# A minibinder and its mutants on a DUF1569 protein

The starting design was an 84-residue, four-helix minibinder set against a DUF1569 domain-containing protein from Bacteroidota. All structures and outcomes described here were computed, and none was confirmed by experiment.

Target: MKKTLFNKATADNVIERVNKLQPGNKPRWGTMTATEMLLHSNLCNEEIFQPIMPVRKTRFKQYLLRMIALYMAPNFKKGIKGDPGKETVGKIAAEGFEQQKLKFIELIRRFPEQEGDLTLPHIAFGNISKEQWGIAAYKHMNHHLRQFGV

Starting design: SDENGYTRSSDAGGIEYLEKLAKKAEVASPAEKARLAKMGKALLKLMKEGVELTEEEEEEFEELEKNADEDPAAVFRYFAKSFQ

In silico complex, binder last:
Amino acid sequence: MKKTLFNKATADNVIERVNKLQPGNKPRWGTMTATEMLLHSNLCNEEIFQPIMPVRKTRFKQYLLRMIALYMAPNFKKGIKGDPGKETVGKIAAEGFEQQKLKFIELIRRFPEQEGDLTLPHIAFGNISKEQWGIAAYKHMNHHLRQFGV
Amino acid sequence: SDENGYTRSSDAGGIEYLEKLAKKAEVASPAEKARLAKMGKALLKLMKEGVELTEEEEEEFEELEKNADEDPAAVFRYFAKSFQ
């Protein structure tokens, strides 16, 4: 059974895990601080709820990556470069930790309550469904929580 | 992800995963080979449903499907090469 942020128990589990995070936690891989990771996650999750419609068709490689990443591989691969517009290294100090954590929790709670469709195209996976967004968003948050040992 | 996960395309991660499955299939027990064959067939089916294939790709998919039970590694290697 694939975990999705649209499931309340799954969202609550993510919230419970982030509540274990402290500003001084070190990443197990990569160079982000905990606060930078929270900002990165918030920028990504915030965008998911924007009413942006796709203007490009999904490409062969995006369908292939989608199937592999969402349904075959258990976790997202460590150390893969992502969207440059969501890079946060050096962009927030530790003093922002609590504000970013509260925003993270607010955004995670919104997933199970979202009634409308999610239309944002995924940069790696193309024009994915709302169900696929819930899976992708869970795997993304799980990846970063694992990155910080929580 | 570090730095940014799968929010951007990652061909290298896809290649690595598929090559790992191919190697696993080459040395798999009969039970594991059957499981990997089922995964390969599902991947072929999902790709056909999601992408308009060229005539050449249709022929390649038909051959892979025909042999998927006996050689699931070929399916994973085919898709690993498609990132190149």

The binder gathered around a largely hydrophobic helical stretch of the target. Its Leu43, Met47, Val51, Phe79 and Phe83 together covered target Phe60, Tyr63 and Leu64. Helix 1 laid Tyr17 and Leu18 against target Ile68, then ran beside a target loop, where Glu16 formed a salt bridge with target Lys77.

Residues belong to the binder unless assigned to the target. Each mutant was compared with its parent, the best design up to that point.

## The N-terminus, helix 1 and the rim

The first mutant combined N4S and L46I. Asn4 had hydrogen-bonded to target His40, and Leu46 had rested on target Met67. The pair came out behind in the prediction. Ile46 kept that contact and added target Tyr63, but Ser4 only grazed its neighbours, so the lost hydrogen bond may have outweighed the added packing.

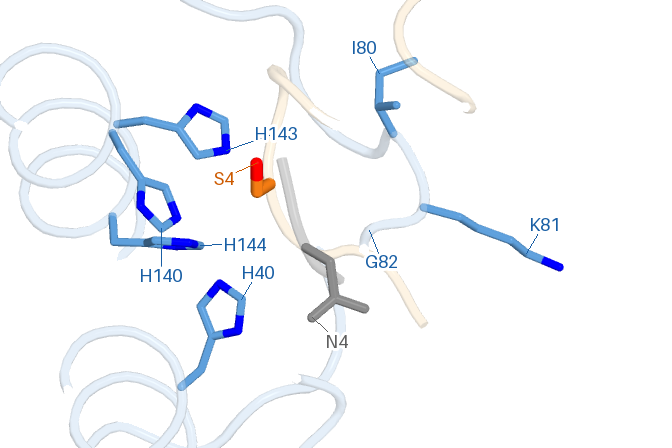
N4S is shown near target His40 and Gly82, with the old side chain gray, the new one orange and target residues blue. Only one of the repeated predictions is pictured each time, with dashes for its possible hydrogen bonds; some don't hold up in repeat predictions, and the text doesn't count them.

S9G and G14S changed helix 1, where Ser9 had brushed target Lys81 and Gly14 had brushed target Leu65. The combination was predicted to be severely damaging, and the binder could not be placed reliably. Glycine can loosen a helix, and serine may have brought a hydroxyl against a nonpolar surface.

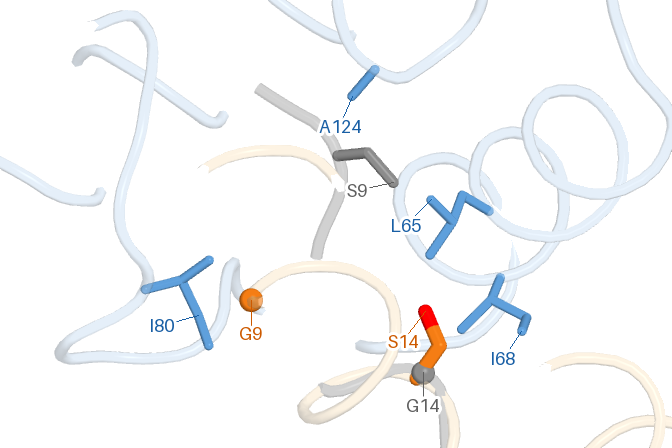
S9G and G14S are overlaid on the parent's pose beside target Leu65, Ile68 and Ile80.

G5E and S82D replaced a glycine without lasting target contacts and a serine that skimmed target Phe60, Lys61 and Leu64. They were computed to be unfavorable, with an uncertain pose. Such faint original contacts did not explain the result.

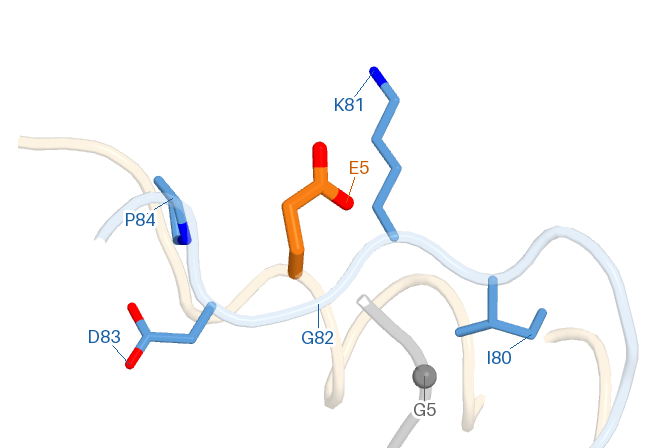
G5E is superimposed on the parent's pose along the target loop from Ile80 to Pro84.

Y17H altered a tyrosine that lay against target Ile68, Met72 and Ala73 and hydrogen-bonded to the backbone of that methionine. This mutation alone was predicted to impair binding greatly, and no dependable pose emerged. Histidine is shorter and more polar, so it probably could not supply both the packing and the hydrogen bond.

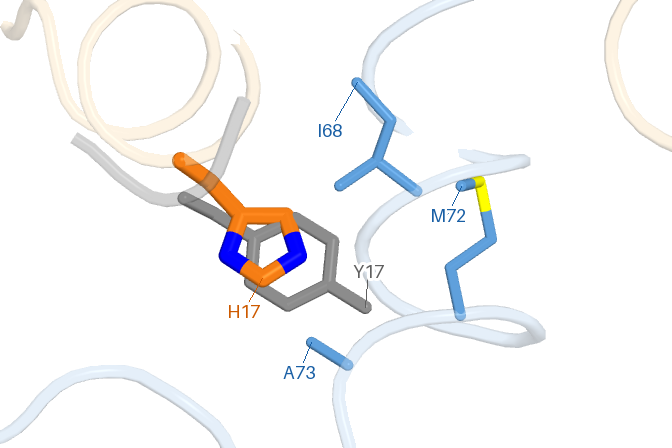
Y17H appears with target Ile68, Met72 and Ala73.

D2E was paired with S82D. Asp2, near target Thr31 and Gly79, had made only glancing contacts, as had Ser82. The mutant came out behind its parent in the prediction, with its placement unresolved. S82D was shared with an earlier setback, and negative charge may suit that mostly nonpolar patch poorly, but it was never tested alone.

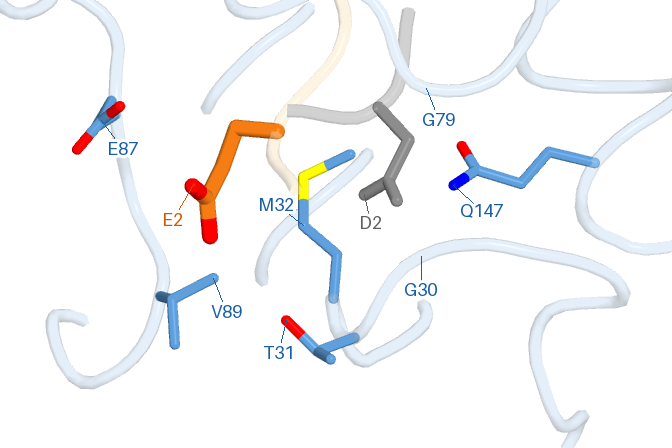
D2E is shown near target Gly30, Thr31 and Gly79.

Y6W enlarged a ring that had lightly touched target Ile123 and Ala124, while L18V shortened the leucine on target Ile68. The result was computed to be highly unfavorable and lacked a trustworthy pose. Tryptophan may have been too bulky, or valine too short to reach its partner.

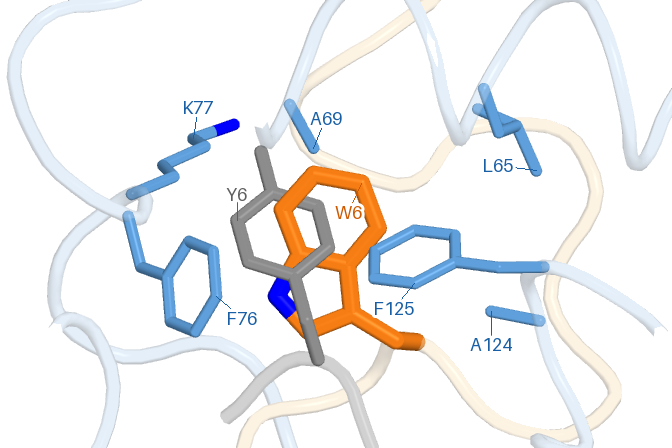
Y6W is drawn with target Phe76, Ala124 and Phe125.

## Around target Phe60 and Leu64

L43P and F79R replaced Leu43, which met target Leu64 and Met72, and Phe79, which met target Phe60 and Leu64. Together they were predicted to be very damaging. No reliable complex was modelled, plausibly because proline disrupts helices and arginine is costly to bury among hydrophobic side chains.

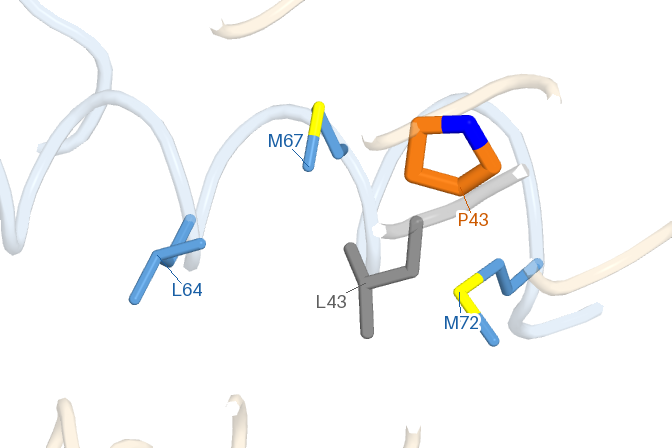
L43P is shown beside target Leu64, Met67 and Met72.

F79V alone exchanged the ring on target Phe60 and Leu64 for a small branched side chain. It came out far behind in the prediction, without a settled pose. Hydrophobicity alone was apparently insufficient, and the position seemed to need the reach and broad surface of the ring.

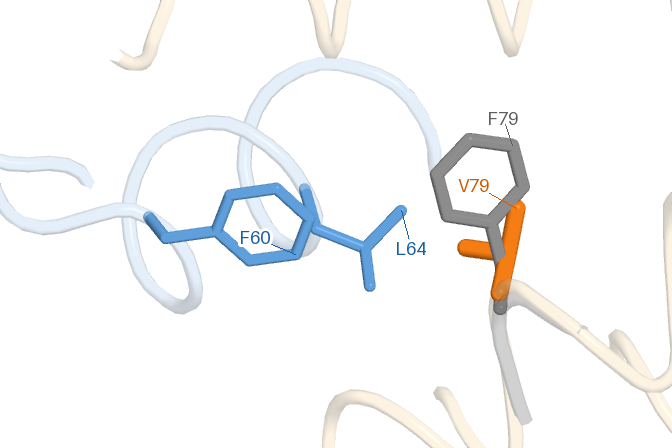
F79V is laid onto the parent's pose next to target Phe60 and Leu64.

S82Q and F83E changed the end of helix 4, where Ser82 was peripheral and Phe83 contacted target Lys61, Leu64, Leu65 and Ile68. The pair was predicted to impair binding. Gln82 reached target Phe60 and Leu64, while Glu83 formed a salt bridge with target Lys61 but gave up the other contacts. An exposed salt bridge probably repaid little of the lost hydrophobic burial.

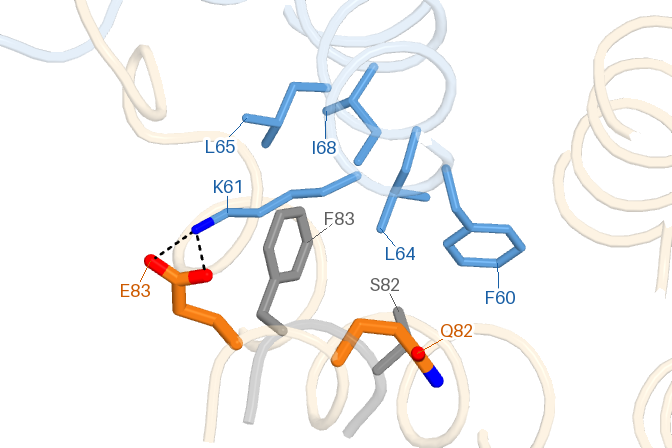
F83E and S82Q appear with target Phe60, Lys61, Leu64, Leu65 and Ile68.

N4I replaced the hydrogen-bond partner of target His40, and M47Y replaced a methionine nestled among target Phe60, Tyr63 and Leu64. This mutant was computed to be strongly unfavorable, and its position was uncertain. Isoleucine's side chain cannot hydrogen-bond, and a rigid tyrosine may not have fitted where flexible methionine did.

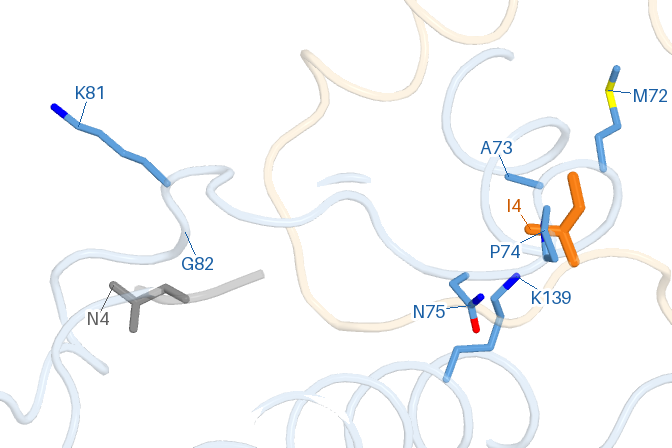
N4I is overlaid on the parent's pose, with target Pro74, Lys81 and Gly82 drawn.

## The target's Ile80 loop and neighbouring surfaces

S10M and E57Q were made with the starting design still serving as parent. Ser10 had contacted target Ile80, and Glu57 had grazed target Phe60. The mutant was predicted to improve binding and became the parent. The pose shifted, with Met10 reaching target Leu65, Ile80, Ala124 and Phe125, and Tyr6 settling along target Lys81 to Asp83. Gln57 remained marginal, so filling a hydrophobic recess with methionine was the likelier explanation, although the mutations were not separated.

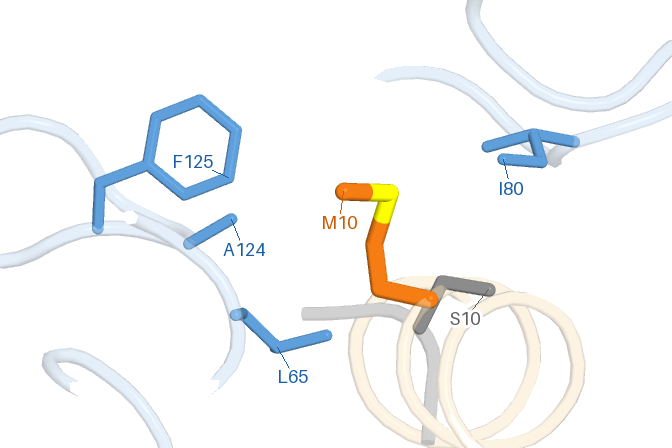
S10M is shown among target Leu65, Ile80, Ala124 and Phe125.

M10R put a charge into that recess, and L43I reshaped the leucine now touching target Leu64, Met67 and Met72. The prediction placed this mutant far behind, with no convincing pose. Burying arginine could have been responsible, as could isoleucine's branching close to the helix backbone.

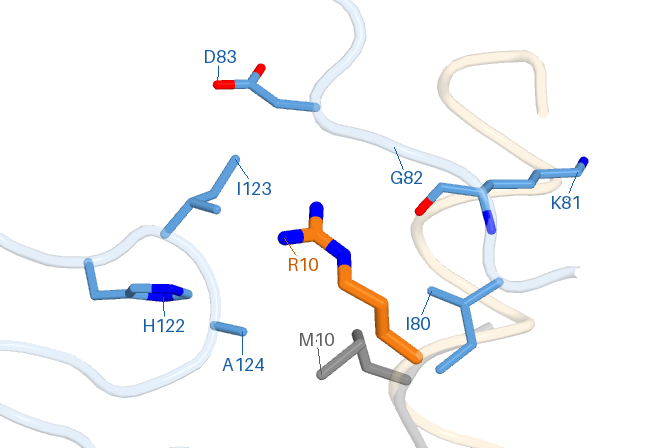
M10R is superimposed on the parent's pose near target Ile80, Ile123 and Ala124.

Y6F removed the hydroxyl from a ring lying on target Lys81, Gly82, Asp83 and Ile123, while F83L trimmed the side chain on target Lys61, Leu64 and Leu65. They were predicted to be advantageous, and both were carried forward. Phe6 added contacts with target Ile80 and Ala124, Leu83 kept the same partners, and Gln57 closed onto target Phe60. The less polar ring may have sat better between the target loops, though leucine could also have contributed.

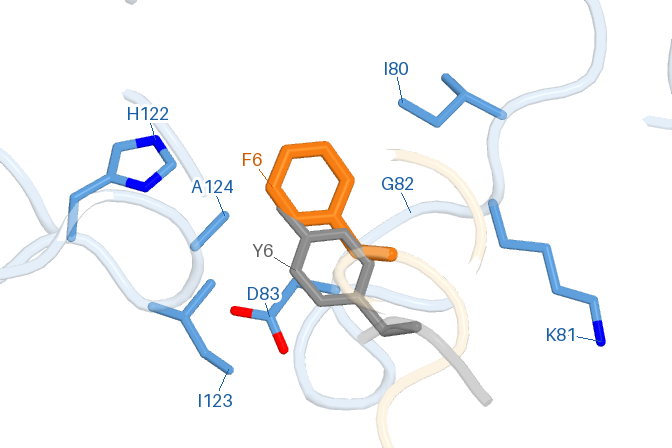
Y6F is drawn with target Ile80 to Asp83 and His122 to Ala124.

## Target Met67 and the face of helix 1

L46N put a polar amide in place of the leucine on target Met67. It came out ahead in the prediction and was kept in the parent. Asn46 touched the same methionine, so the contacts did not explain the gain. A polar group may simply have suited this edge of the interface.

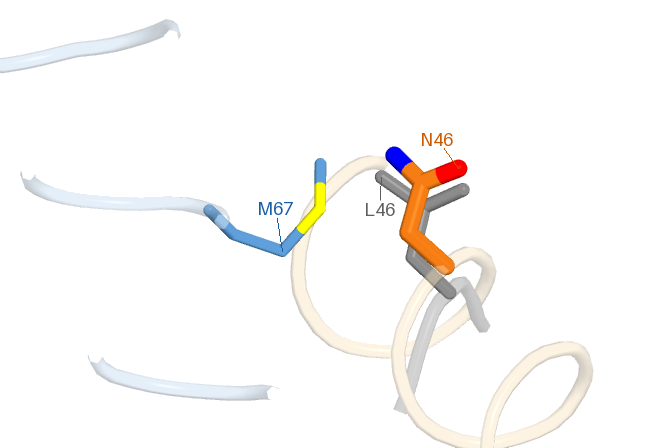
L46N appears beside target Met67.

F6D and G13E introduced acids where Phe6 had spanned the target's Ile80 and Ile123 loops and Gly13 had skimmed target Lys77. The pair was computed to be unfavorable. Glu13 reached target Lys77 and Ile80, but Asp6 lost target Ile123 and Ala124, and Ser9 lost a hydrogen bond to the backbone of target Lys81. Removing the ring that bridged the loops was a plausible cause.

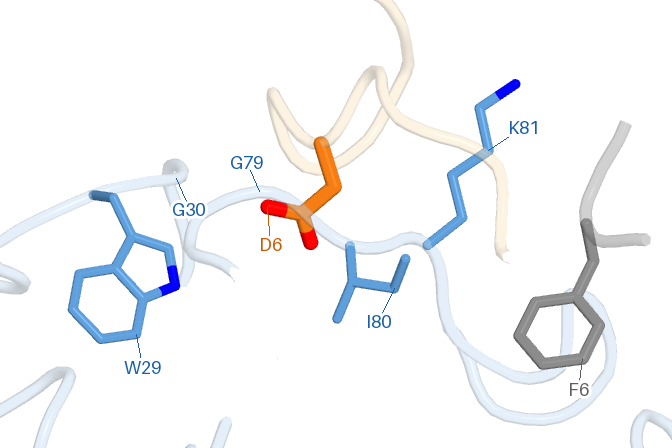
F6D is shown near target Gly79, Ile80 and Lys81, with the parent laid onto the mutant's pose.

D11G and G14A altered residues with only light contacts, Asp11 to target Lys61 and Leu65, and Gly14 to target Leu65 and Ile68. They were predicted to be tolerated, with essentially no change, and the parent was retained. Ala14 met target Ile68, while Asn4 lost target Pro84 and Phe6 lost target Lys81, so small gains and losses may have cancelled.

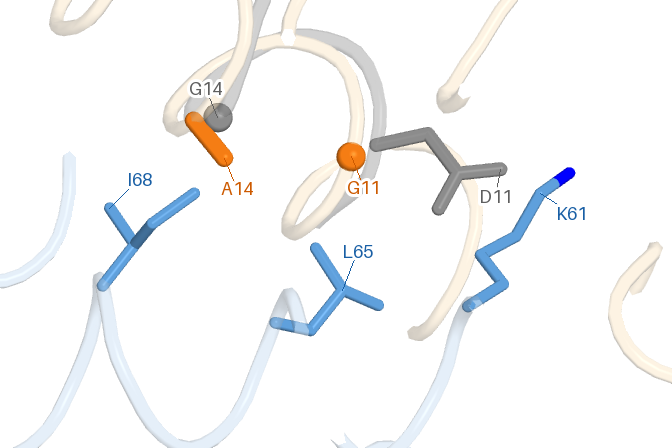
G14A and D11G appear with target Lys61, Leu65 and Ile68.

## Between target Leu64 and Ile68

L18Y enlarged the leucine resting on target Ile68. It was predicted to impair binding severely. Tyr18 kept that contact and hydrogen-bonded to the backbone of target Leu64, but Leu43 lost its hold on that leucine and Ser9 left target Ile80. Despite new contacts elsewhere, the larger ring seemed to disturb packing that had already fitted well.

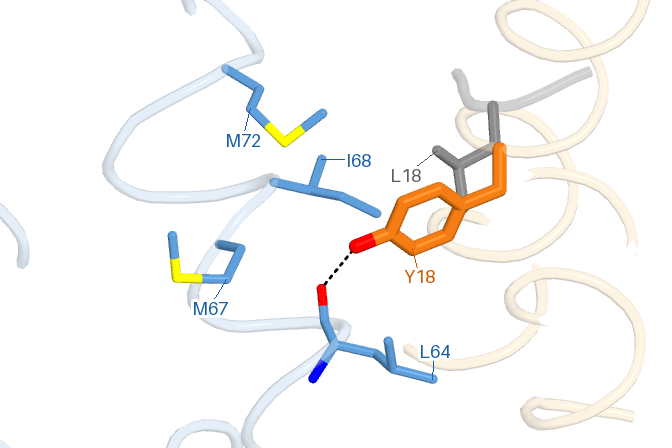
L18Y is shown among target Leu64, Met67, Ile68 and Met72.

L43D and F79V changed the leucine on target Leu64, Met67 and Met72 and the ring on target Phe60 and Leu64. The mutant came out far behind in the prediction and could not be positioned with confidence. F79V had been very damaging alone, so any added cost of burying aspartate remained an inference.

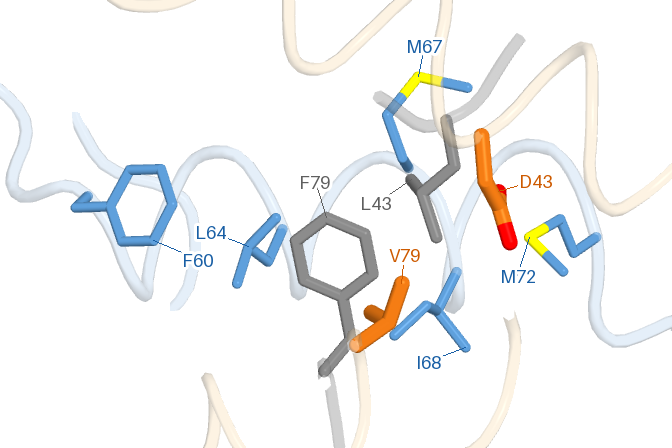
L43D and F79V are drawn with target Phe60, Leu64, Met67 and Met72.

## The whole interface

The best design was the parent established by L46N, which also carried Y6F, S10M, E57Q and F83L. It came out far ahead of the start in the prediction, with a confidently modelled interface.

Final design: SDENGFTRSMDAGGIEYLEKLAKKAEVASPAEKARLAKMGKALLKNMKEGVELTEEQEEEFEELEKNADEDPAAVFRYFAKSLQ

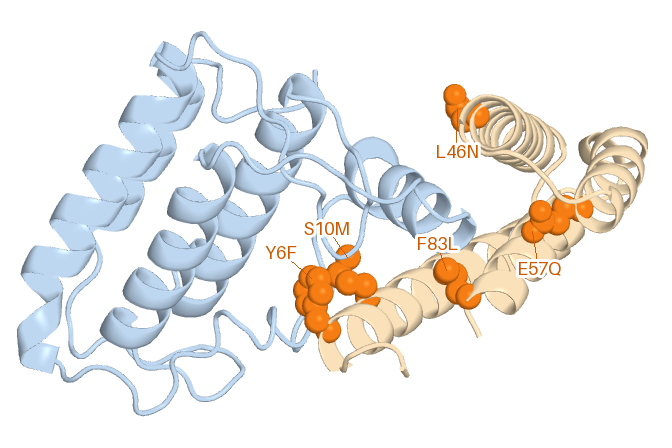
The final complex shows the target in pale blue and the binder in pale orange, with side chains that differ from the start as orange spheres.

The predictions favored close hydrophobic coverage of the target from Phe60 to Met72. Single mutations gave the clearest support to a large ring at Phe79, a ring with a hydrogen-bonding hydroxyl at Tyr17, and a medium aliphatic side chain at Leu18. Leu43, Met47, Val51 and Leu83 extended that surface, while polar Asn46 was preferred at its edge. At the target loops around Ile80 and Ala124, paired mutations pointed to nonpolar Phe6 and Met10, flanked by the Ser9 hydrogen bond and the Glu16 salt bridge.

The predictions disfavored shrinking positions 17 or 79, placing tyrosine at 18, and every mutant that put a charge at 6, 10, 43, 79 or 83 or a proline in helix 2. They favored nonpolar side chains of fitting size over new hydrogen bonds or salt bridges gained at the expense of packing.